Biochemist: How does the starting minibinder sit on its target, a lipocalin-like domain-containing protein from Flavobacteriales?

Target: MKNFFKKFRLFLLLVTVISFTNCEDSNEVVSSELTIQQKVALLEESQWLLKGFEDRVMHTFKDSKQFTYYGTNNVFEENPIPGALNFTIEGNLITIDYNFGNINSYELTFSCNNSIVEFSQNGAVVKTLYKRGSNFQQCL

Starting binder: MNELKKKIKEFIKKFFKEVIGGELKEEQKEAEEFIDEIFEKTGGKLSKLEYIKLLAKFMLSIKELEPYQQEISYYLKKFLKKVSQ

Predicted structure:
Amino acid sequence: MKNFFKKFRLFLLLVTVISFTNCEDSNEVVSSELTIQQKVALLEESQWLLKGFEDRVMHTFKDSKQFTYYGTNNVFEENPIPGALNFTIEGNLITIDYNFGNINSYELTFSCNNSIVEFSQNGAVVKTLYKRGSNFQQCL
Amino acid sequence: MNELKKKIKEFIKKFFKEVIGGELKEEQKEAEEFIDEIFEKTGGKLSKLEYIKLLAKFMLSIKELEPYQQEISYYLKKFLKKVSQ
Repeated sequence: MKNFFKKFRLFLLLVTVISFTNCEDSNEVVSSELTIQQKVALLEESQWLLKGFEDRVMHTFKDSKQFTYYGTNNVFEENPIPGALNFTIEGNLITIDYNFGNINSYELTFSCNNSIVEFSQNGAVVKTLYKRGSNFQQCL
Repeated sequence: MNELKKKIKEFIKKFFKEVIGGELKEEQKEAEEFIDEIFEKTGGKLSKLEYIKLLAKFMLSIKELEPYQQEISYYLKKFLKKVSQ
């Protein structure tokens, strides 16, 4: 009986010491630490699938333009559709011109090892893109 | 009957049939009804550009049209050029 309580107390002390070794093993870059220039560079480095249309709508970002490619069953056309949309950086936002006075500015939030990007307006996500060829599904 | 209104409704029907493939019939109806309402409320007195701007804003607000936002802009530009000749 007495030896049991001594061993139990020692065990509890060892458990509490081990509990403070929280190793954060994340490959994910926290989006709040990125500048808008770094975020736009991430957009420019990849092909991006539109959420809900992953097998048939893809965007790329190059030369201050957003391009759209259509596909069938994950096989995308070689050329984008005509009329690529101009984008700019304004403050900490990406601004996309949809023409006819339809100009929208977005906050960008990357997650899942930069394989998911959310476009937000006023704190609400309005568009989500997935990095083509990534394991973005692991974070859904 | 306003001839511009007729041409805009023909554009909407063609766009939803040929670009989208006929799957978004309710959204097509909503766009046609929006044009009917705007012409009624404005008495047909806006410019061609102003009507096309209003249509573009309306169509870009429809969630189901998100995949087609670039095509909406592109084909409305072509349509504006055509009806301005």

Structural biologist: Its third and fourth helices and their connecting loop rest against target strands and loops, including those around Pro82 and Phe100. The structures and binding changes all come from computation, not measurement.

Biochemist: I'm worried that mutating the binder's Gln70 to His and Lys77 to Met might wreck binding. Should I be?

Structural biologist: Yes, predicted binding is far worse, and the pose becomes uncertain. In helix 4, Gln70 hydrogen-bonds to the target's Thr68 and the backbone of Ile81, Pro82 and Gly83. A rigid ring may not reproduce that, though Met77 could also contribute.

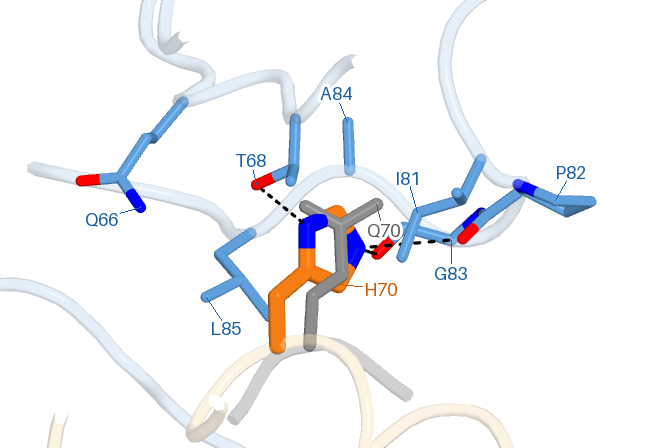
Gln70 to His near the target's Thr68 and Ile81 to Leu85, with the old side chain gray, the new orange and target residues blue. Only one of the repeated predictions is pictured each time, with dashes for its possible hydrogen bonds; a bond that most other predictions lack is treated as absent in the text.

Biochemist: How does Lys63 to Met with Lys77 to Tyr stack up against the parent?

Structural biologist: Far behind in predicted binding. Loop residue 63 loses its faint touch on the target's Val126. Lys77 lay against the target's Asn99 and Phe100, whereas Tyr keeps only Phe100. The binder's Glu66 also leaves the target's Leu50.

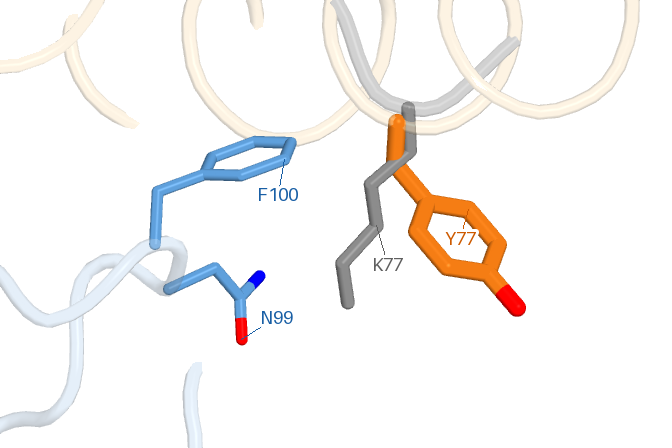
Lys77 to Tyr beside the target's Asn99 and Phe100.

Biochemist: What do Lys77 to Gln and Leu80 to Tyr do to affinity?

Structural biologist: They raise predicted affinity, so this variant becomes the parent. Gln77 keeps both of lysine's contacts. Further along helix 4, Leu80 only grazed the target's Phe100, while Tyr rests against it. Aromatic packing may help, though the two effects aren't separated.

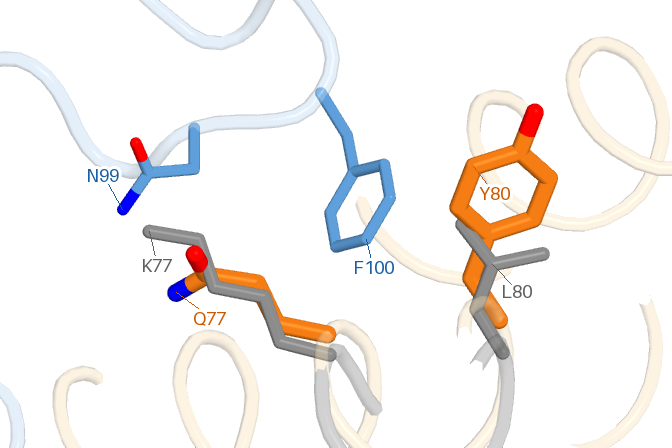
Lys77 to Gln and Leu80 to Tyr beside the target's Asn99 and Phe100.

Biochemist: Is the variant with Lys57 to Leu and Tyr74 to Leu predicted to bind better?

Structural biologist: No, it is predicted to be much worse, with no reliable placement. Lys57 in helix 3 only brushed the target's Asn102, but Tyr74 covered its Pro82 and Gly83. Flat rings suit proline and exposed backbone, so I suspect the missing tyrosine.

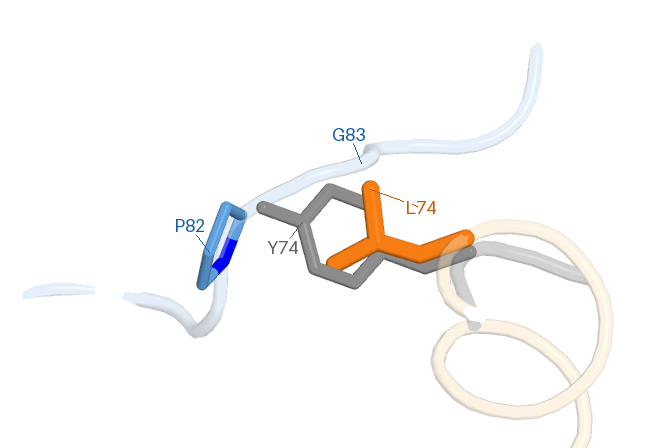
Tyr74 to Leu beside the target's Pro82 and Gly83.

Biochemist: Is Lys57 to Gln with Tyr80 to Leu an improvement or a regression?

Structural biologist: A large predicted regression. Gln57 skims the target's Asn102 just as lysine did, while Leu80 again hardly reaches its Phe100. That fits a useful ring at 80, although losing the charge at 57 could matter too.

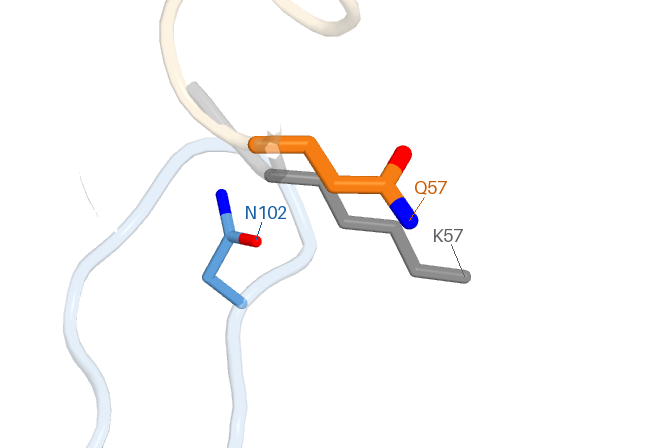
Lys57 to Gln near the target's Asn102.

Biochemist: Tell me whether Leu49 to Tyr with Gln70 to Trp gains or loses affinity.

Structural biologist: It loses a great deal of predicted affinity, and the model cannot settle on a pose. Leu49 in helix 3 lay against the target's Phe100. Both replacements add bulk, and tryptophan probably cannot supply glutamine's hydrogen-bond network.

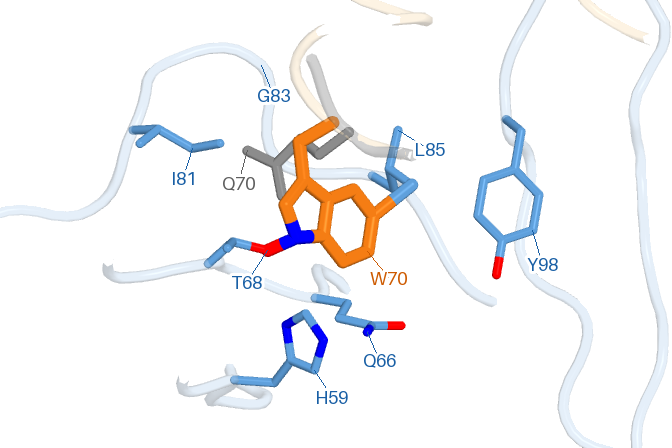
Gln70 to Trp among target residues including Thr68, Ile81, Gly83 and Leu85.

Biochemist: Should I worry about Gln69 to Ser with Ser73 to Met?

Structural biologist: Yes, binding is expected to fall sharply, and the pose is doubtful. In helix 4, Gln69 leaned on the target's Tyr98, while Ser73 hydrogen-bonded to that residue's backbone and to Asn99. Methionine lacks the hydroxyl and needs more room, and Ser69 offers less packing surface. Either could be responsible.

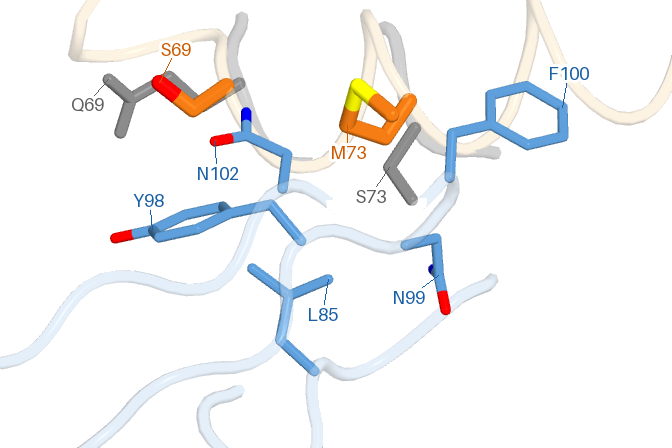
Gln69 to Ser and Ser73 to Met near the target's Tyr98, Asn99 and Phe100.

Biochemist: How does Tyr74 to Val with Leu76 to Ser compare with the parent?

Structural biologist: It falls far behind in the prediction. Val74 scarcely reaches the target's Pro82 and Gly83. Ser76 still meets its Phe100, but the binder's Ala56 no longer does. Shrinking both side chains probably leaves these surfaces poorly covered.

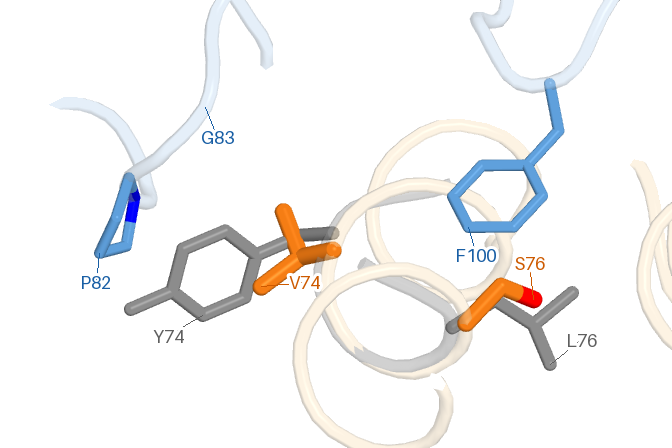
Tyr74 to Val and Leu76 to Ser near the target's Pro82, Gly83 and Phe100.

Biochemist: What happens to affinity with Glu23 to Leu and Glu26 to Lys?

Structural biologist: Predicted affinity rises, and both mutations join the parent. Position 23 is in a loop and 26 in helix 2. Neither holds a steady target contact before or after, so contacts don't explain the gain.

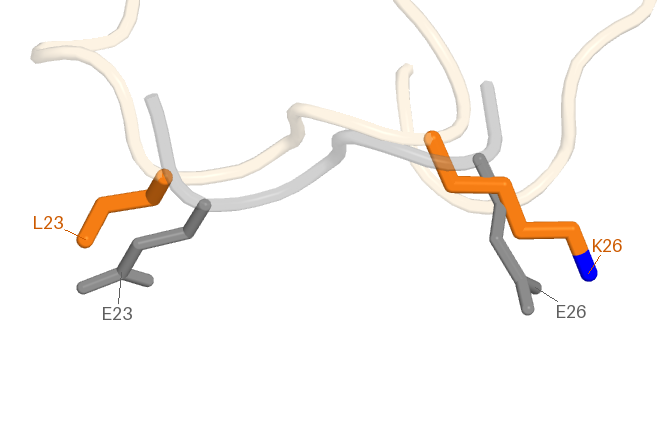
Glu23 to Leu and Glu26 to Lys, with no target residue close enough to draw.

Biochemist: Does Ala56 to Ser with Tyr68 to Phe make a better binder?

Structural biologist: No, a far worse one in the model. Ser56 in helix 3 keeps alanine's contact with the target's Phe100 and adds a hydrogen bond to its Asn102. Loop residue 68 grazes the target's Tyr70 with either ring, while the binder's Glu66 loses the target's Leu50. An extra hydrogen bond guarantees nothing.

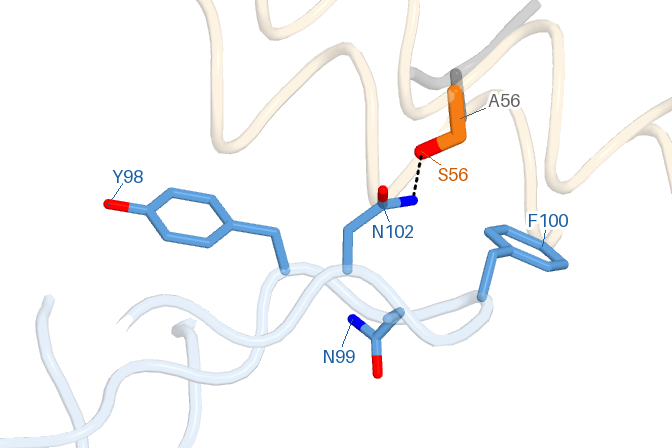
Ala56 to Ser near the target's Phe100 and Asn102.

Biochemist: And Ala56 to Val with Tyr68 to Phe: improvement or regression?

Structural biologist: A large regression in predicted binding. Val56 reaches the target's Asn102 as well as Phe100, and Phe68 now sits against its Tyr70, but the binder's Gln77 loses the target's Asn99. This and the previous variant share Phe68, so I can't pin the losses on position 56.

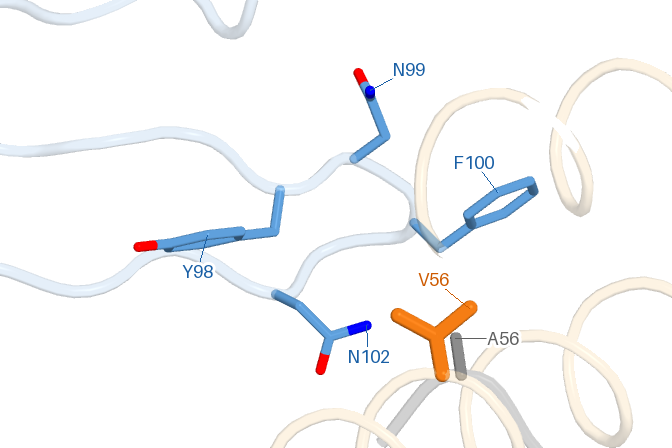
Ala56 to Val near the target's Phe100 and Asn102.

Biochemist: Does Lys53 to Val with Gln69 to Ile gain or lose affinity?

Structural biologist: It is computed to lose heavily. In helix 3, lysine's long chain lay against the target's Phe100, which valine hardly reaches. Ile69 still meets the target's Tyr98, but the binder's Leu60 loses that contact. Both aromatics may be less well enclosed.

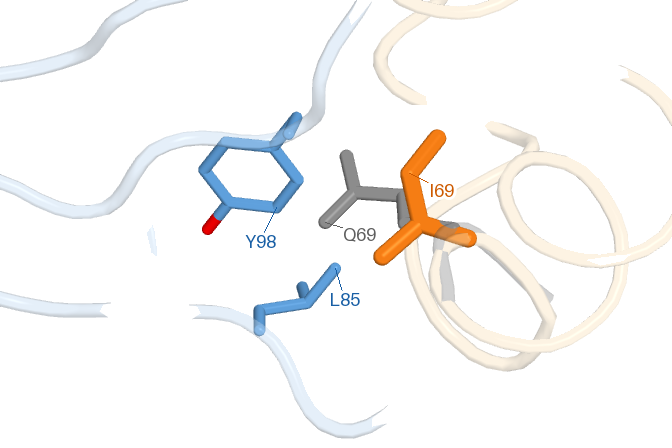
Gln69 to Ile beside the target's Leu85 and Tyr98.

Biochemist: Could Tyr74 to Ile with Gln77 to Phe spoil binding?

Structural biologist: Yes, predicted binding drops steeply. Ile74 retains the target's Pro82 and Gly83. Phe77 keeps the target's Phe100 but not Asn99, and the binder's Tyr80 comes off Phe100. A ring at 77 may compete with Tyr80, though losing the ring at 74 could also hurt.

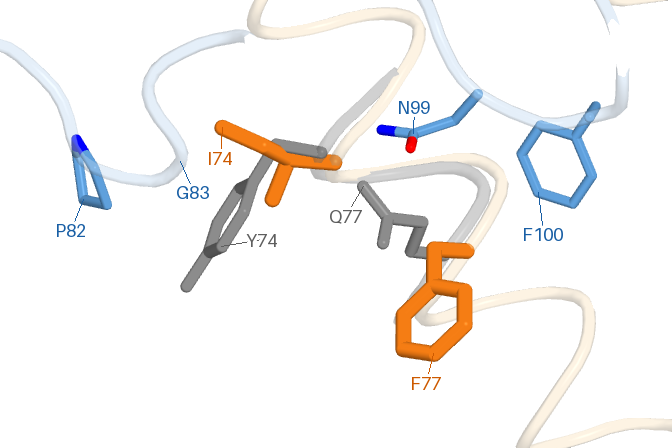
Tyr74 to Ile and Gln77 to Phe near the target's Pro82, Gly83, Asn99 and Phe100.

Biochemist: Where does reverting Leu23 to Glu and Gln77 to Lys leave us against the parent?

Structural biologist: Behind it in predicted binding. Position 23 still has no steady contact, and Lys77 meets the target's Asn99 and Phe100 as glutamine did. At least one of Leu23 and Gln77 seems useful, but the contacts don't show why.

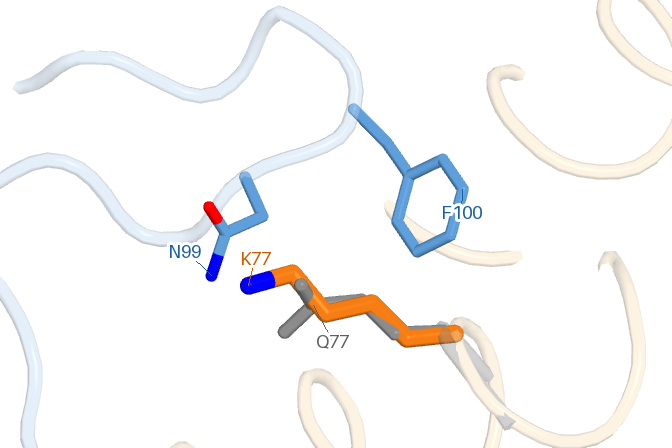
Gln77 to Lys beside the target's Asn99 and Phe100.

Biochemist: What do Lys5 to Gln and Glu71 to Asp do to affinity?

Structural biologist: They increase predicted affinity, and both carry forward. Position 5 in helix 1 has no steady contact either way. In helix 4, Asp71 keeps glutamate's hydrogen bond and packing with the target's Tyr70 but gives up its Ile81. The binder's Gln70 gains packing against the target's Thr68. The shorter acid may let its neighbor settle in, though Gln5 could contribute.

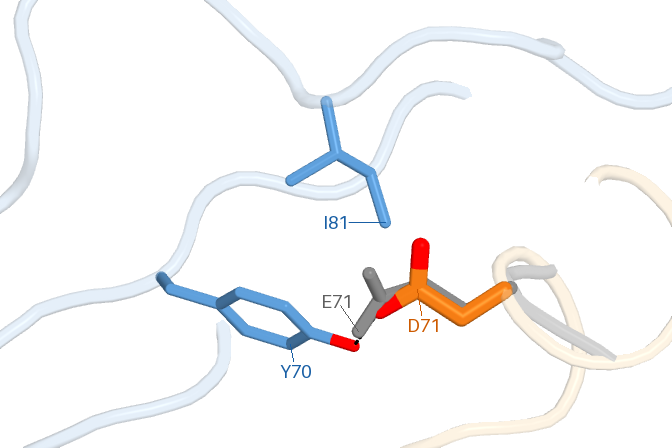
Glu71 to Asp near the target's Tyr70 and Ile81.

Biochemist: Is Ala56 to Met with Glu66 to Asp predicted to bind better?

Structural biologist: No, it is predicted worse. Met56 extends beyond the target's Phe100 to Tyr98 and Asn99, but the binder's Leu76 loses Phe100, perhaps through crowding. In the loop, the shorter Asp66 leaves the target's Leu50 and only brushes its Val126.

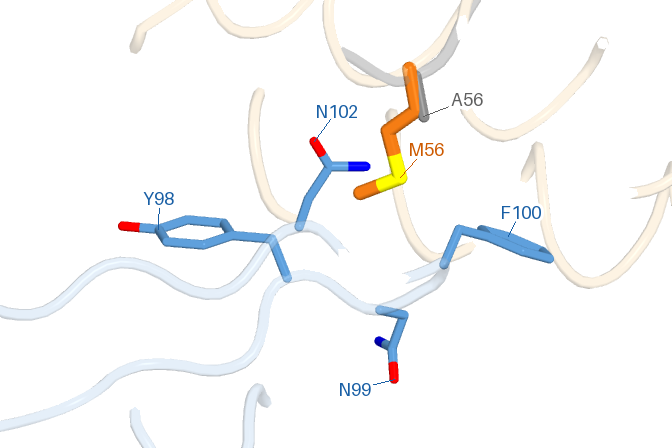
Ala56 to Met beside the target's Tyr98, Asn99, Phe100 and Asn102.

Biochemist: Which design is best overall?

Structural biologist: The one carrying Gln5, Leu23, Lys26, Asp71, Gln77 and Tyr80. It is predicted to bind far better than the start, with a confidently modelled interface.

Final binder: MNELQKKIKEFIKKFFKEVIGGLLKKEQKEAEEFIDEIFEKTGGKLSKLEYIKLLAKFMLSIKELEPYQQDISYYLQKFYKKVSQ

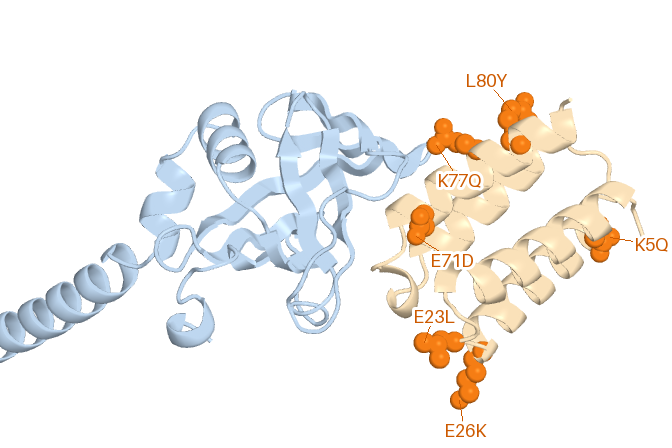
The final complex, with the target pale blue, the binder pale orange and side chains that differ from the start as orange spheres.

Biochemist: So what does this target want from a binder?

Structural biologist: Mutations came in pairs, so individual preferences are inferences. The predictions favor enclosing the target's Phe100 with the binder's Leu49, Ile52, long Lys53, small Ala56, Leu76 and aromatic Tyr80, while a flexible, neutral Gln77 also reaches the target's Asn99.

They favor polar binder side chains where hydrogen bonds form: Gln70 for the target's Thr68 and nearby loop backbone, Ser73 for its Tyr98 backbone and Asn99, and a short Asp71 for its Tyr70. The binder's Tyr74 covers the target's Pro82 and Gly83, Leu60 and Gln69 flank its Tyr98, and Glu66 and Pro67 meet its Leu50 and Phe53.

The predictions argue against rings at binder positions 70 and 77, bulk at 73, aliphatic replacements for Tyr74 or Tyr80, and new contacts that cost a neighbor its packing.